Single-residue edits to a minibinder against an archaeal phosphorylase

The target is a probable S-methyl-5'-thioinosine phosphorylase from Archaea.

Target sequence: MDAEIAVIGGVGFTLEGIADEVDTAYGPVPAFRSGIKSQRLAFIPRHGTGHLPPHKVDYRAIISAAKKIGAQWVISVNSVGAMASQPVGSFFFPYDFVEFTKCRSNTFYEDRAVHIDLSEAYCPHLRGHLLAAAKSLDLETSEGVYVCAEGPHLETPGQIRMMRQFGDVVGMTGYPEVALAREAELCYASICIITNPAAGMGESESLSASDIPEQVKKCHQDVREIIYQAALKLDEKRSCHCRESLSKAAL

Starting binder sequence: MTEAERLGEELVAEAERVVERGEDAEEARFLIESFRDYVEGSPTERQRRKRVEASVDLMAAFLADVAAR

Here is the predicted structure of the unmutated complex.
């Protein structure tokens, strides 16, 4: 399988395609080649076919698969809870992250000192085109800081009171994906779907994980259109240094 | 029916012929679906107008590219 763009999808988001399997050093990864030739795109289901919880996803396998198929561009699709004023059904484009994860394998380099620069954690070229596409469709958009929680439980109001001091949305799947993509020298950005207010932020006293796929389904065509439009423009002059991330990182 | 919607319907007819030929059929189907969804499913008239116009522009560019090959 060969593609320029890898789309990594979360709960409730899939793209149709020709099924294949990518063998990686971390195990086999399912992937689906898009029939839309102008996209040059493969879809990778983050949670696999068995619906792995966020803390059991092998993020190294997923990013390794994206690299092995020849992708230069990795588009992450994530479901998030709003910790500020973001409306449900709107789209959030992070430019930075904070993580509160515990035991996730967050590097390809177990035996070498490699310190990647994450001052600009998301690729500005890719992120800029995704945001521009969403705005051209008159979609409601926001930007800011993504907070990654470990899961698998949904966050408590107390956790959200702490986390909202550091970021604008909370999800369970953005880290270590973003850091591993930088190590692999891939251009990485995220389309976050606001599926619910975070705990204690909305009018409801409770959250339901089962409502997340329904909200993602309502946004599905919008995400497809964002990706389609961005894919047409990614060959414009690149303004990022993602493909050179390792040149200054190794000791 | 707006002028963009009328143009969109004409482009849908052309895109359906691309579907029938087989080559580029999946992209043509995607563009037809996007246009239909925005005409029928946009929450406000302002969003509908903007999304329909964007969809029409994309469909027209696709069809021009197909014709040039």
């Amino acid at each position: 399988m060969d593609a320029e763009i890898a789309v990594i999808g979360g709960v409730g988001f899939t793209l149709e395609g020709i099924a294949d399997e990518v063998d990686t050093a971390y195990g086999p990864v399912p992937a689906f080649r898009s029939g839309i030739k102008s996209q040059r795109l493969a879809f990778i289901p983050r949670h696999g076919t068995g619906h792995l919880p966020p803390h059991k996803v092998d993020y190294r396998a997923i990013i390794s698969a994206a690299k092995k198929i020849g992708a230069q561009w990795v588009i992450s699709v994530n479901s998030v809870g709003a910790m500020a004023s973001q409306p449900v059904g709107s789209f959030f484009f992070p430019y930075d992250f904070v993580e509160f994860t515990k035991c996730r394998s967050n590097t390809f380099y177990e035996d070498r000192a490699v310190h990647i620069d994450l001052s600009e954690a998301y690729c500005p070229h890719l992120r800029g085109h995704l945001l521009a596409a969403a705005k051209s469709l008159d979609l409601e958009t926001s930007e800011g800081v993504y907070v990654c929680a470990e899961g698998p439980h949904l966050e408590t109001p107390g956790q959200i009171r702490m986390m909202r001091q550091f970021g604008d949305v909370v999800g369970m799947t953005g880290y270590p994906e973003v850091a591993l993509a930088r190590e692999a020298e891939l251009c990485y950005a995220s389309i976050c779907i606001i599926t619910n207010p975070a705990a204690g932020m909305g009018e409801s006293e409770s959250l339901s994980a089962s409502d997340i796929p329904e909200q993602v389904k309502k946004c599905h065509q919008d995400v497809r259109e964002i990706i389609y439009q961005a894919a047409l423009k990614l060959d414009e002059k690149r303004s990022c240094h993602c493909r050179e991330s390792l040149s200054k990182a190794a000791l | 029916m707006t002028e963009a919607e009328r143009l969109g319907e004409e482009l849908v007819a052309e895109a359906e012929r691309v579907v029938e030929r087989g080559e580029d059929a999946e992209e043509a189907r995607f563009l037809i679906e996007s246009f239909r969804d925005y005409v029928e499913g946009s929450p406000t008239e302002r969003q509908r107008r903007k999304r329909v116009e964007a969809s029409v522009d994309l469909m027209a560019a696709f069809l021009a590219d197909v014709a040039a090959r």

All structures here are computer models, and every effect on binding is predicted from them rather than measured.

Trial 1 makes the edit R46S in binder helix 3, where Arg46 forms a salt bridge with target Asp138. Predicted binding is weakened relative to the starting design, which remains the incumbent, or best design so far. Ser46 only grazes the aspartate, and a salt bridge between binder Glu33 and target Arg224 also disappears. A short, neutral serine probably cannot replace the reach and charge of arginine.

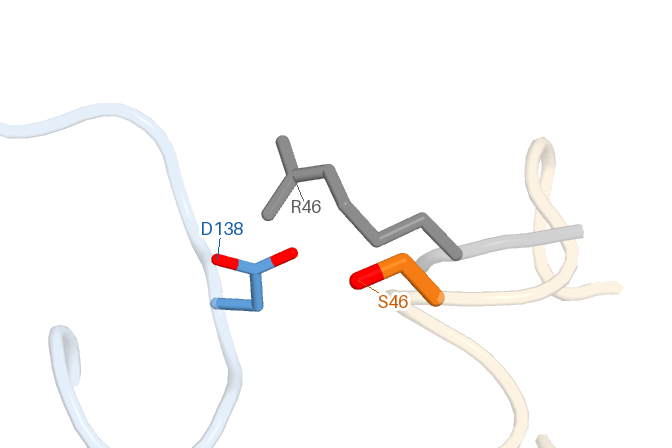
Close-up of R46S beside target Asp138, with the old side chain in gray, the new one in orange and the target residue in blue. Each close-up shows one of several predicted models, with close polar atoms joined by dashes; the text counts only contacts that most of the models share.

Trial 2, Q47N, shortens a helix 3 glutamine that only brushes target Asp138. The edit is predicted to strongly disfavor complex formation. The variant cannot be placed reliably on the target, and the faint original contact does not explain why removing one methylene group costs so much.

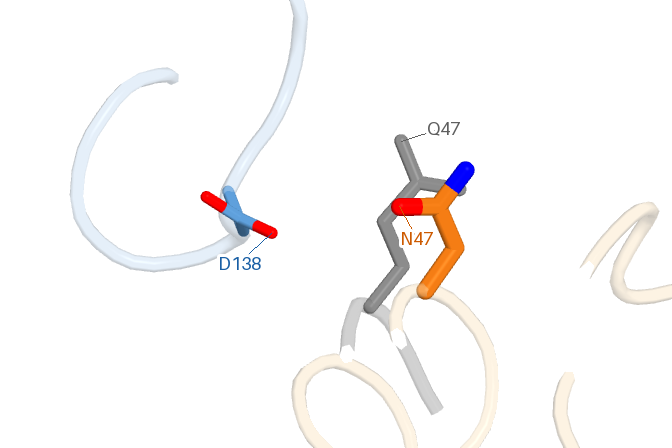
The Q47N edit near target Asp138.

Trial 3, R51E, reverses the charge of a helix 3 arginine that rests against target Leu137 and hydrogen-bonds to its backbone. The model expects binding to fall sharply. No dependable bound arrangement emerges. Glutamate cannot donate that hydrogen bond, and it may be repelled by target Asp138 and Asp222.

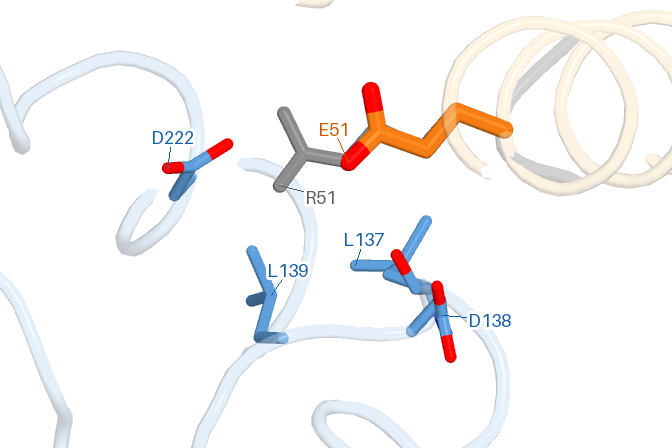
The R51E variant laid onto the earlier design's pose, with target Leu137, Asp138, Leu139 and Asp222.

Trial 4, D37N, neutralizes a helix 2 aspartate in marginal contact with target Gln221. The computed verdict is improved binding, and D37N is carried forward. Asn37 still only skims that glutamine, but binder Gln47 now lies against target Asp138 and hydrogen-bonds to its backbone. The benefit may be indirect, with the loss of a negative charge letting the binder settle against a rather acidic surface.

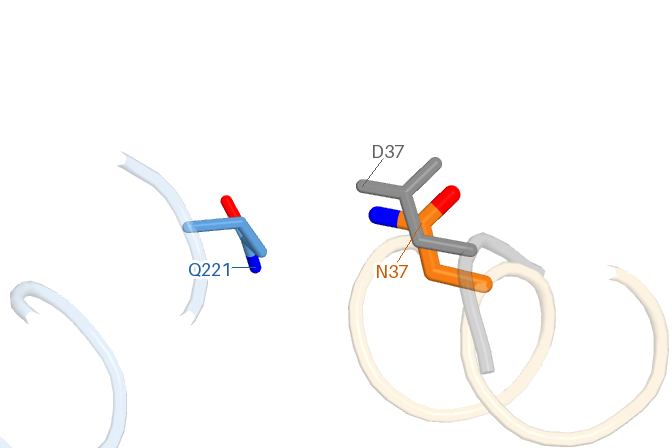
The D37N edit beside target Gln221.

Trial 5, K50Q, replaces a helix 3 lysine that lies against target Asp138 in the new incumbent. Predicted binding is greatly weakened relative to that design. Gln50 keeps the contact, while binder Asn37 gains a hydrogen bond to target Gln221 and binder Tyr38 also meets that residue. These contacts do not account for the drop, which may reflect the removal of a positive charge beside the aspartate.

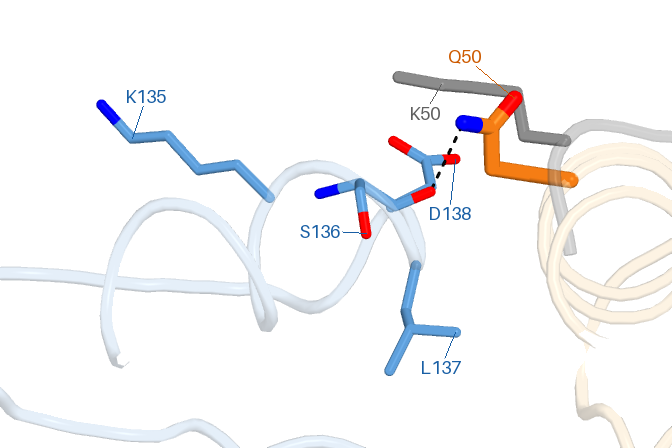
The K50Q edit with target Lys135, Ser136, Leu137 and Asp138.

Trial 6, K50R, exchanges the same lysine next to target Asp138 for another basic residue. The edit is predicted to disfavor complex formation. Arg50 still touches the aspartate. The retained charge may be why the penalty is smaller than for glutamine, while the broad guanidinium group perhaps fits this loop less well than the compact amine of lysine.

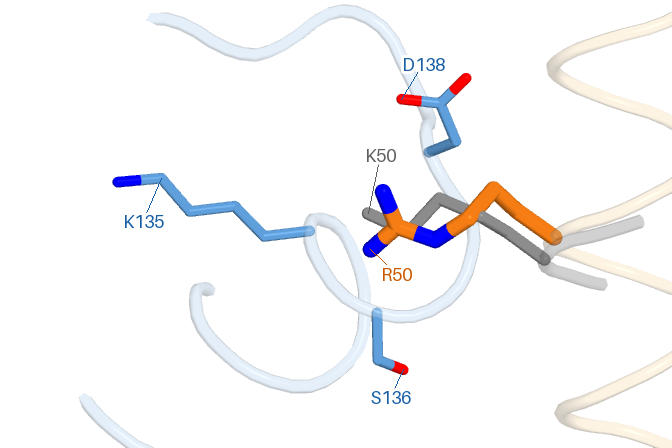
The K50R edit with target Lys135, Ser136 and Asp138.

Trial 7, E27K, alters a helix 2 glutamate that sits against target Ile36 and Tyr228 and hydrogen-bonds to target Ser38 and Tyr228. The model expects binding to fall steeply. Lys27 keeps the packing but loses the hydrogen bonds, and binder Glu26, Phe30 and Leu31 lose touch with target Gly35, Ile36 and Tyr228, respectively. New contacts with target Gln221 do not compensate. The target's hydroxyl groups here appear to prefer an acceptor such as a carboxylate.

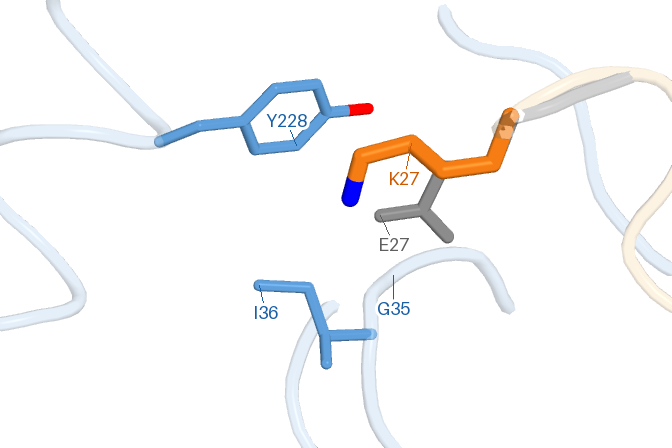
The E27K edit, with the old binder laid onto the new pose, near target Gly35, Ile36 and Tyr228.

Trial 8, L58D, puts an acid in place of the helix 3 leucine that leans on target Tyr228 and Gln229. The computed verdict is much worse binding. The model finds no trustworthy position for the variant. Aspartate probably fails to cover the tyrosine ring as leucine does, and its charge would be costly to shield from water.

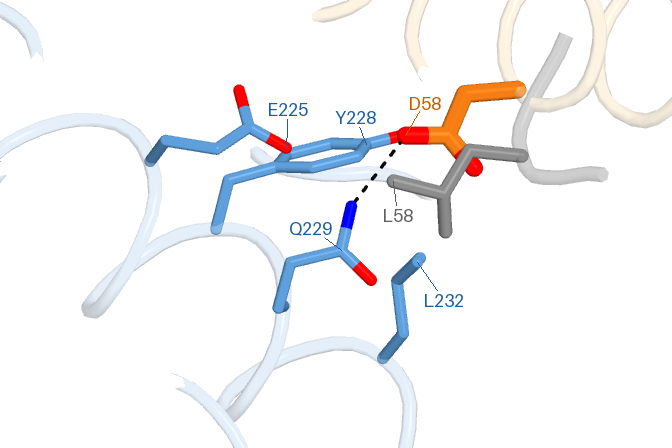
The L58D edit among target Glu225, Tyr228, Gln229 and Leu232.

Trial 9, R46N, returns to the binder arginine that pairs with target Asp138. Predicted binding is weakened relative to the incumbent. Asn46 makes only a glancing contact with the aspartate, as serine did, which suggests that polarity alone is no substitute for the salt bridge.

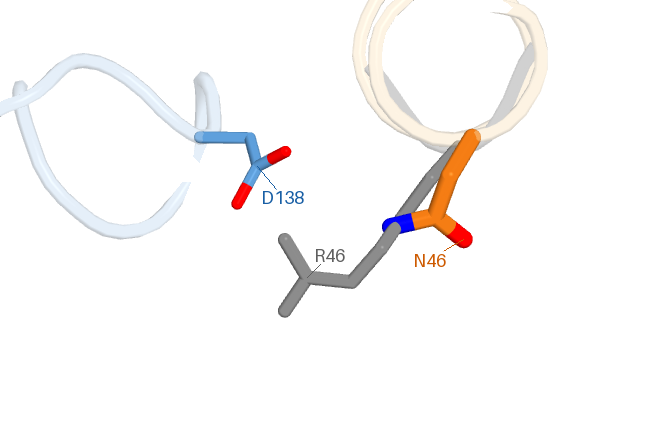
The R46N edit next to target Asp138.

Trial 10, Y38A, removes a helix 2 aromatic ring that lies against target Leu137 and Glu225. The edit is predicted to strongly favor complex formation, and it joins D37N in the incumbent. Ala38 has no persistent contact with the target. Binder Glu33, Ser34 and Arg46 gain packing against target Gln221, Glu225 and Asp138, respectively, although hydrogen bonds from binder Ser34 to target Glu225 and from binder Arg51 to the target Leu137 backbone are lost. The tyrosine may have acted as a wedge that kept neighboring residues from seating closely.

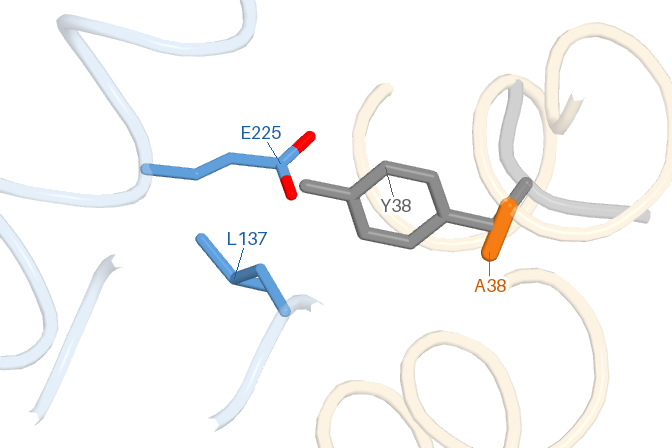
The Y38A edit with target Leu137 and Glu225.

Trial 11, L31F, enlarges a helix 2 leucine in contact with target Tyr228. The model expects binding to fall far below that of the new incumbent. No reliable complex is obtained. Although phenylalanine is also hydrophobic, its rigid ring may be too large for the space beside the tyrosine.

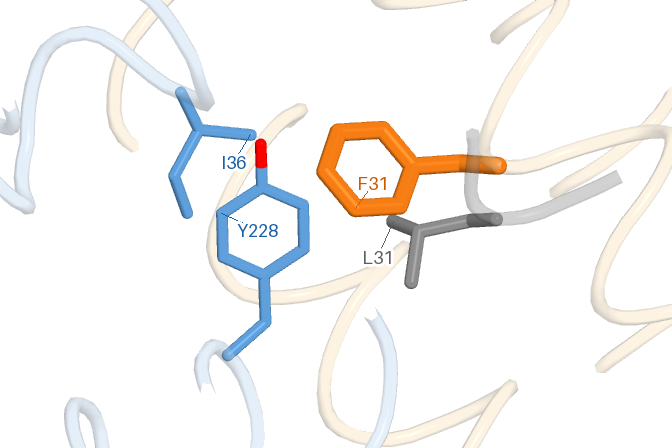
The L31F edit near target Ile36 and Tyr228.

Trial 12, F30P, replaces the helix 2 phenylalanine that nestles among target Ile36, Arg224, Glu225 and Tyr228. The computed verdict is severely worsened binding. The variant has no well-defined placement. Loss of the ring's broad contact surface is a likely cause, and proline, which lacks a backbone amide hydrogen, may also distort the helix.

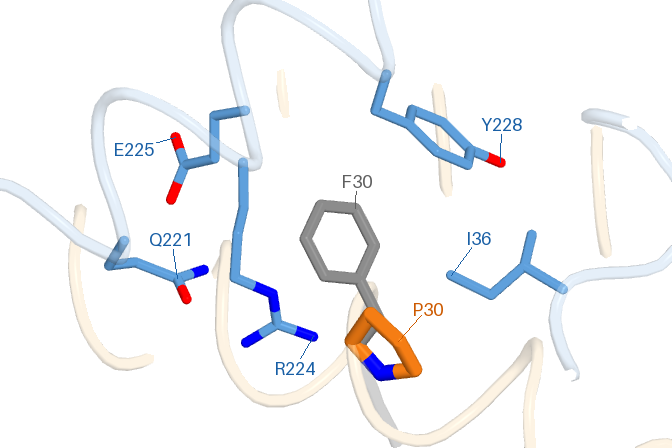
The F30P variant laid onto the earlier design's pose, with target Ile36, Gln221, Arg224, Glu225 and Tyr228.

Trial 13, K50G, deletes a side chain that, in the incumbent, both touches target Asp138 and forms a salt bridge with it. Predicted binding is greatly weakened by comparison. The model cannot position this variant with confidence. As with glutamine, the missing charge is a plausible cause, and the flexibility of glycine may additionally loosen helix 3.

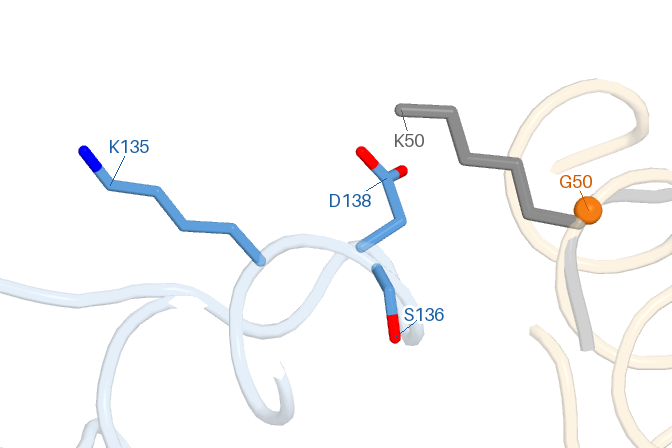
The K50G variant laid onto the earlier design's pose, with target Lys135, Ser136 and Asp138.

Trial 14 applies R46N with Y38A now present, where binder Arg46 lies against target Asp138 as well as pairing with its charge. The edit is predicted to disfavor complex formation. This time Asn46 hydrogen-bonds to the aspartate, and binder Ser34 regains its hydrogen bond to target Glu225. These bonds seem to be worth less than the ion pair and packing of arginine.

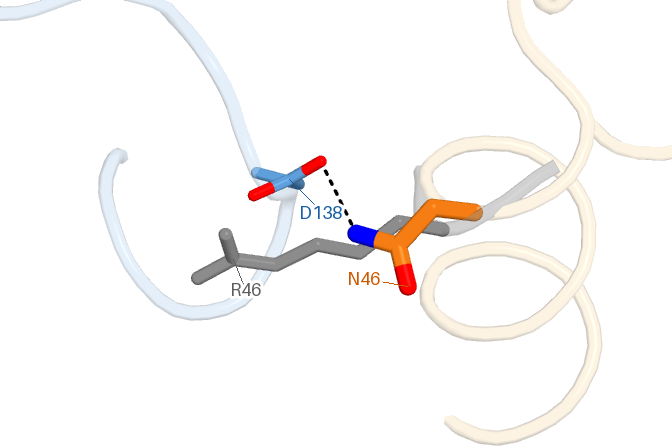
The R46N edit shown with target Asp138.

Trial 15, E27Y, substitutes an aromatic residue for the glutamate that touches target Ile36 and hydrogen-bonds to target Ser38 and Tyr228. The model expects binding to fall substantially. Tyr27 contacts target Ile36, Gln39 and Tyr228 without those hydrogen bonds, and the binder shifts. Its helix 3 gains contacts with target Gln229 and Leu232, while its Glu26 and Phe30 part from the target loop containing Gly35 and Ile36. As with lysine, losing the carboxylate appears to unseat this end of helix 2.

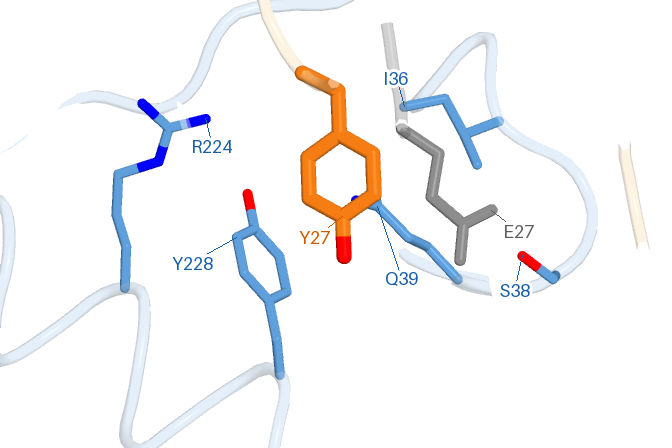
The E27Y edit among target Ile36, Ser38, Gln39, Arg224 and Tyr228.

Trial 16, E33A, trims a helix 2 glutamate that rests on target Gln221 and forms a salt bridge with target Arg224. The computed verdict is roughly steady binding, and the incumbent is retained. Ala33 loses the bridge and scarcely reaches the glutamine. This ion pair may contribute little, or the strong helix preference of alanine may offset its loss.

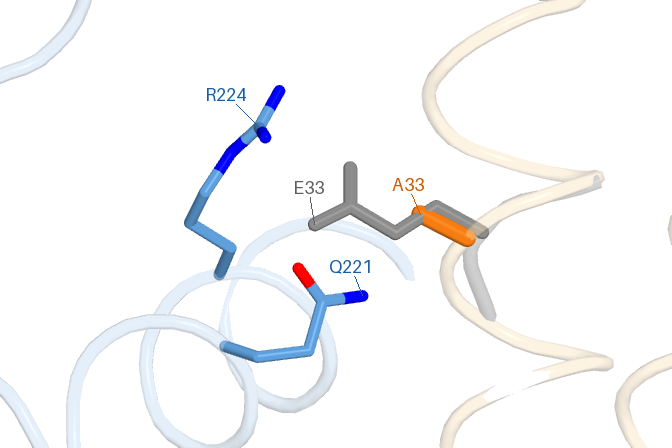
The E33A edit with target Gln221 and Arg224.

Trial 17, F30D, places a small acid where the binder's phenylalanine meets target Ile36, Arg224, Glu225 and Tyr228. Predicted binding is much weakened relative to the incumbent. No credible bound structure results. Aspartate would leave the nonpolar surface uncovered and bring a like charge near target Glu225. Together with the proline result, this suggests that the large hydrophobic side chain itself matters.

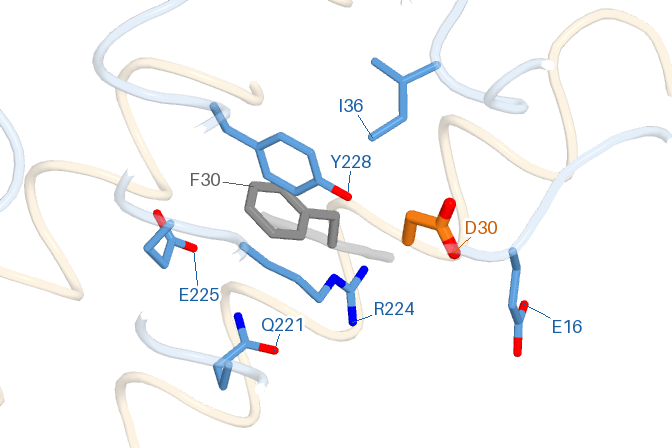
The F30D edit among target Glu16, Ile36, Gln221, Arg224, Glu225 and Tyr228.

Trial 18, S34R, changes a helix 2 serine that hydrogen-bonds to target Gln221 and sits against target Glu225. The edit is predicted to strongly disfavor complex formation. The binder's placement becomes uncertain. Although arginine could in principle pair with the glutamate, there is probably too little room for it where the helices approach closely.

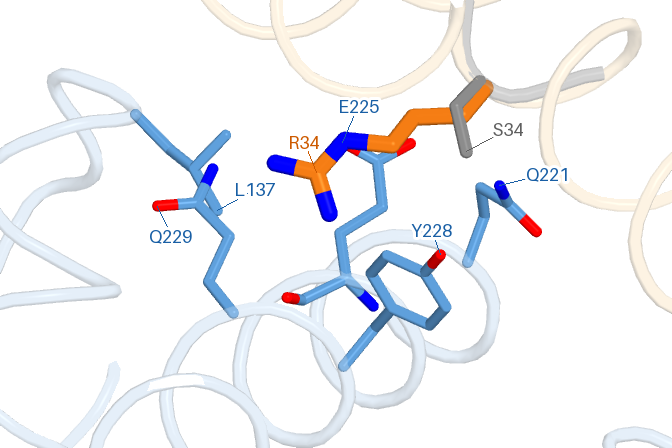
The S34R variant laid onto the earlier design's pose, with target Leu137, Gln221, Glu225, Tyr228 and Gln229.

The best design overall carries D37N and Y38A. It is predicted to bind far better than the starting design, and its interface is modelled with confidence.

Final binder sequence: MTEAERLGEELVAEAERVVERGEDAEEARFLIESFRNAVEGSPTERQRRKRVEASVDLMAAFLADVAAR

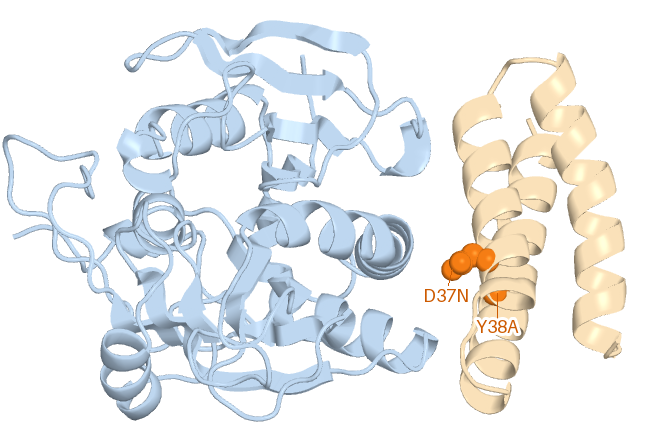
The whole final complex, with the target in pale blue, the binder in pale orange and the side chains changed by D37N and Y38A as orange spheres.

The predictions favor a binder that surrounds target Tyr228 with well-fitted hydrophobic side chains: a large ring at position 30, which also reaches target Ile36, and leucines at 31 and 58. Beside this patch they favor glutamate at binder position 27, accepting hydrogen bonds from target Ser38 and Tyr228. Along helix 3 they favor long, basic side chains facing the target's acids. In the final model, binder Arg46 and Lys50 pair with target Asp138, binder Gln47 hydrogen-bonds to that residue's backbone, and binder Arg51 lies on target Leu137 while bridging to target Asp222 and Glu225.

Opposite target Gln221 and Glu225, the predictions favor small or neutral residues, namely binder Ser34, Asn37 and Ala38, while position 33 accepts either glutamate or alanine. They argue against added bulk at binder positions 31, 34 and 38, acids at 30, 37, 51 and 58, and proline at 30. They also argue against shortening Gln47, replacing Glu27 with lysine or tyrosine, or removing the positive charge at 46 or 50, and at position 50 even arginine is expected to bind less well than lysine.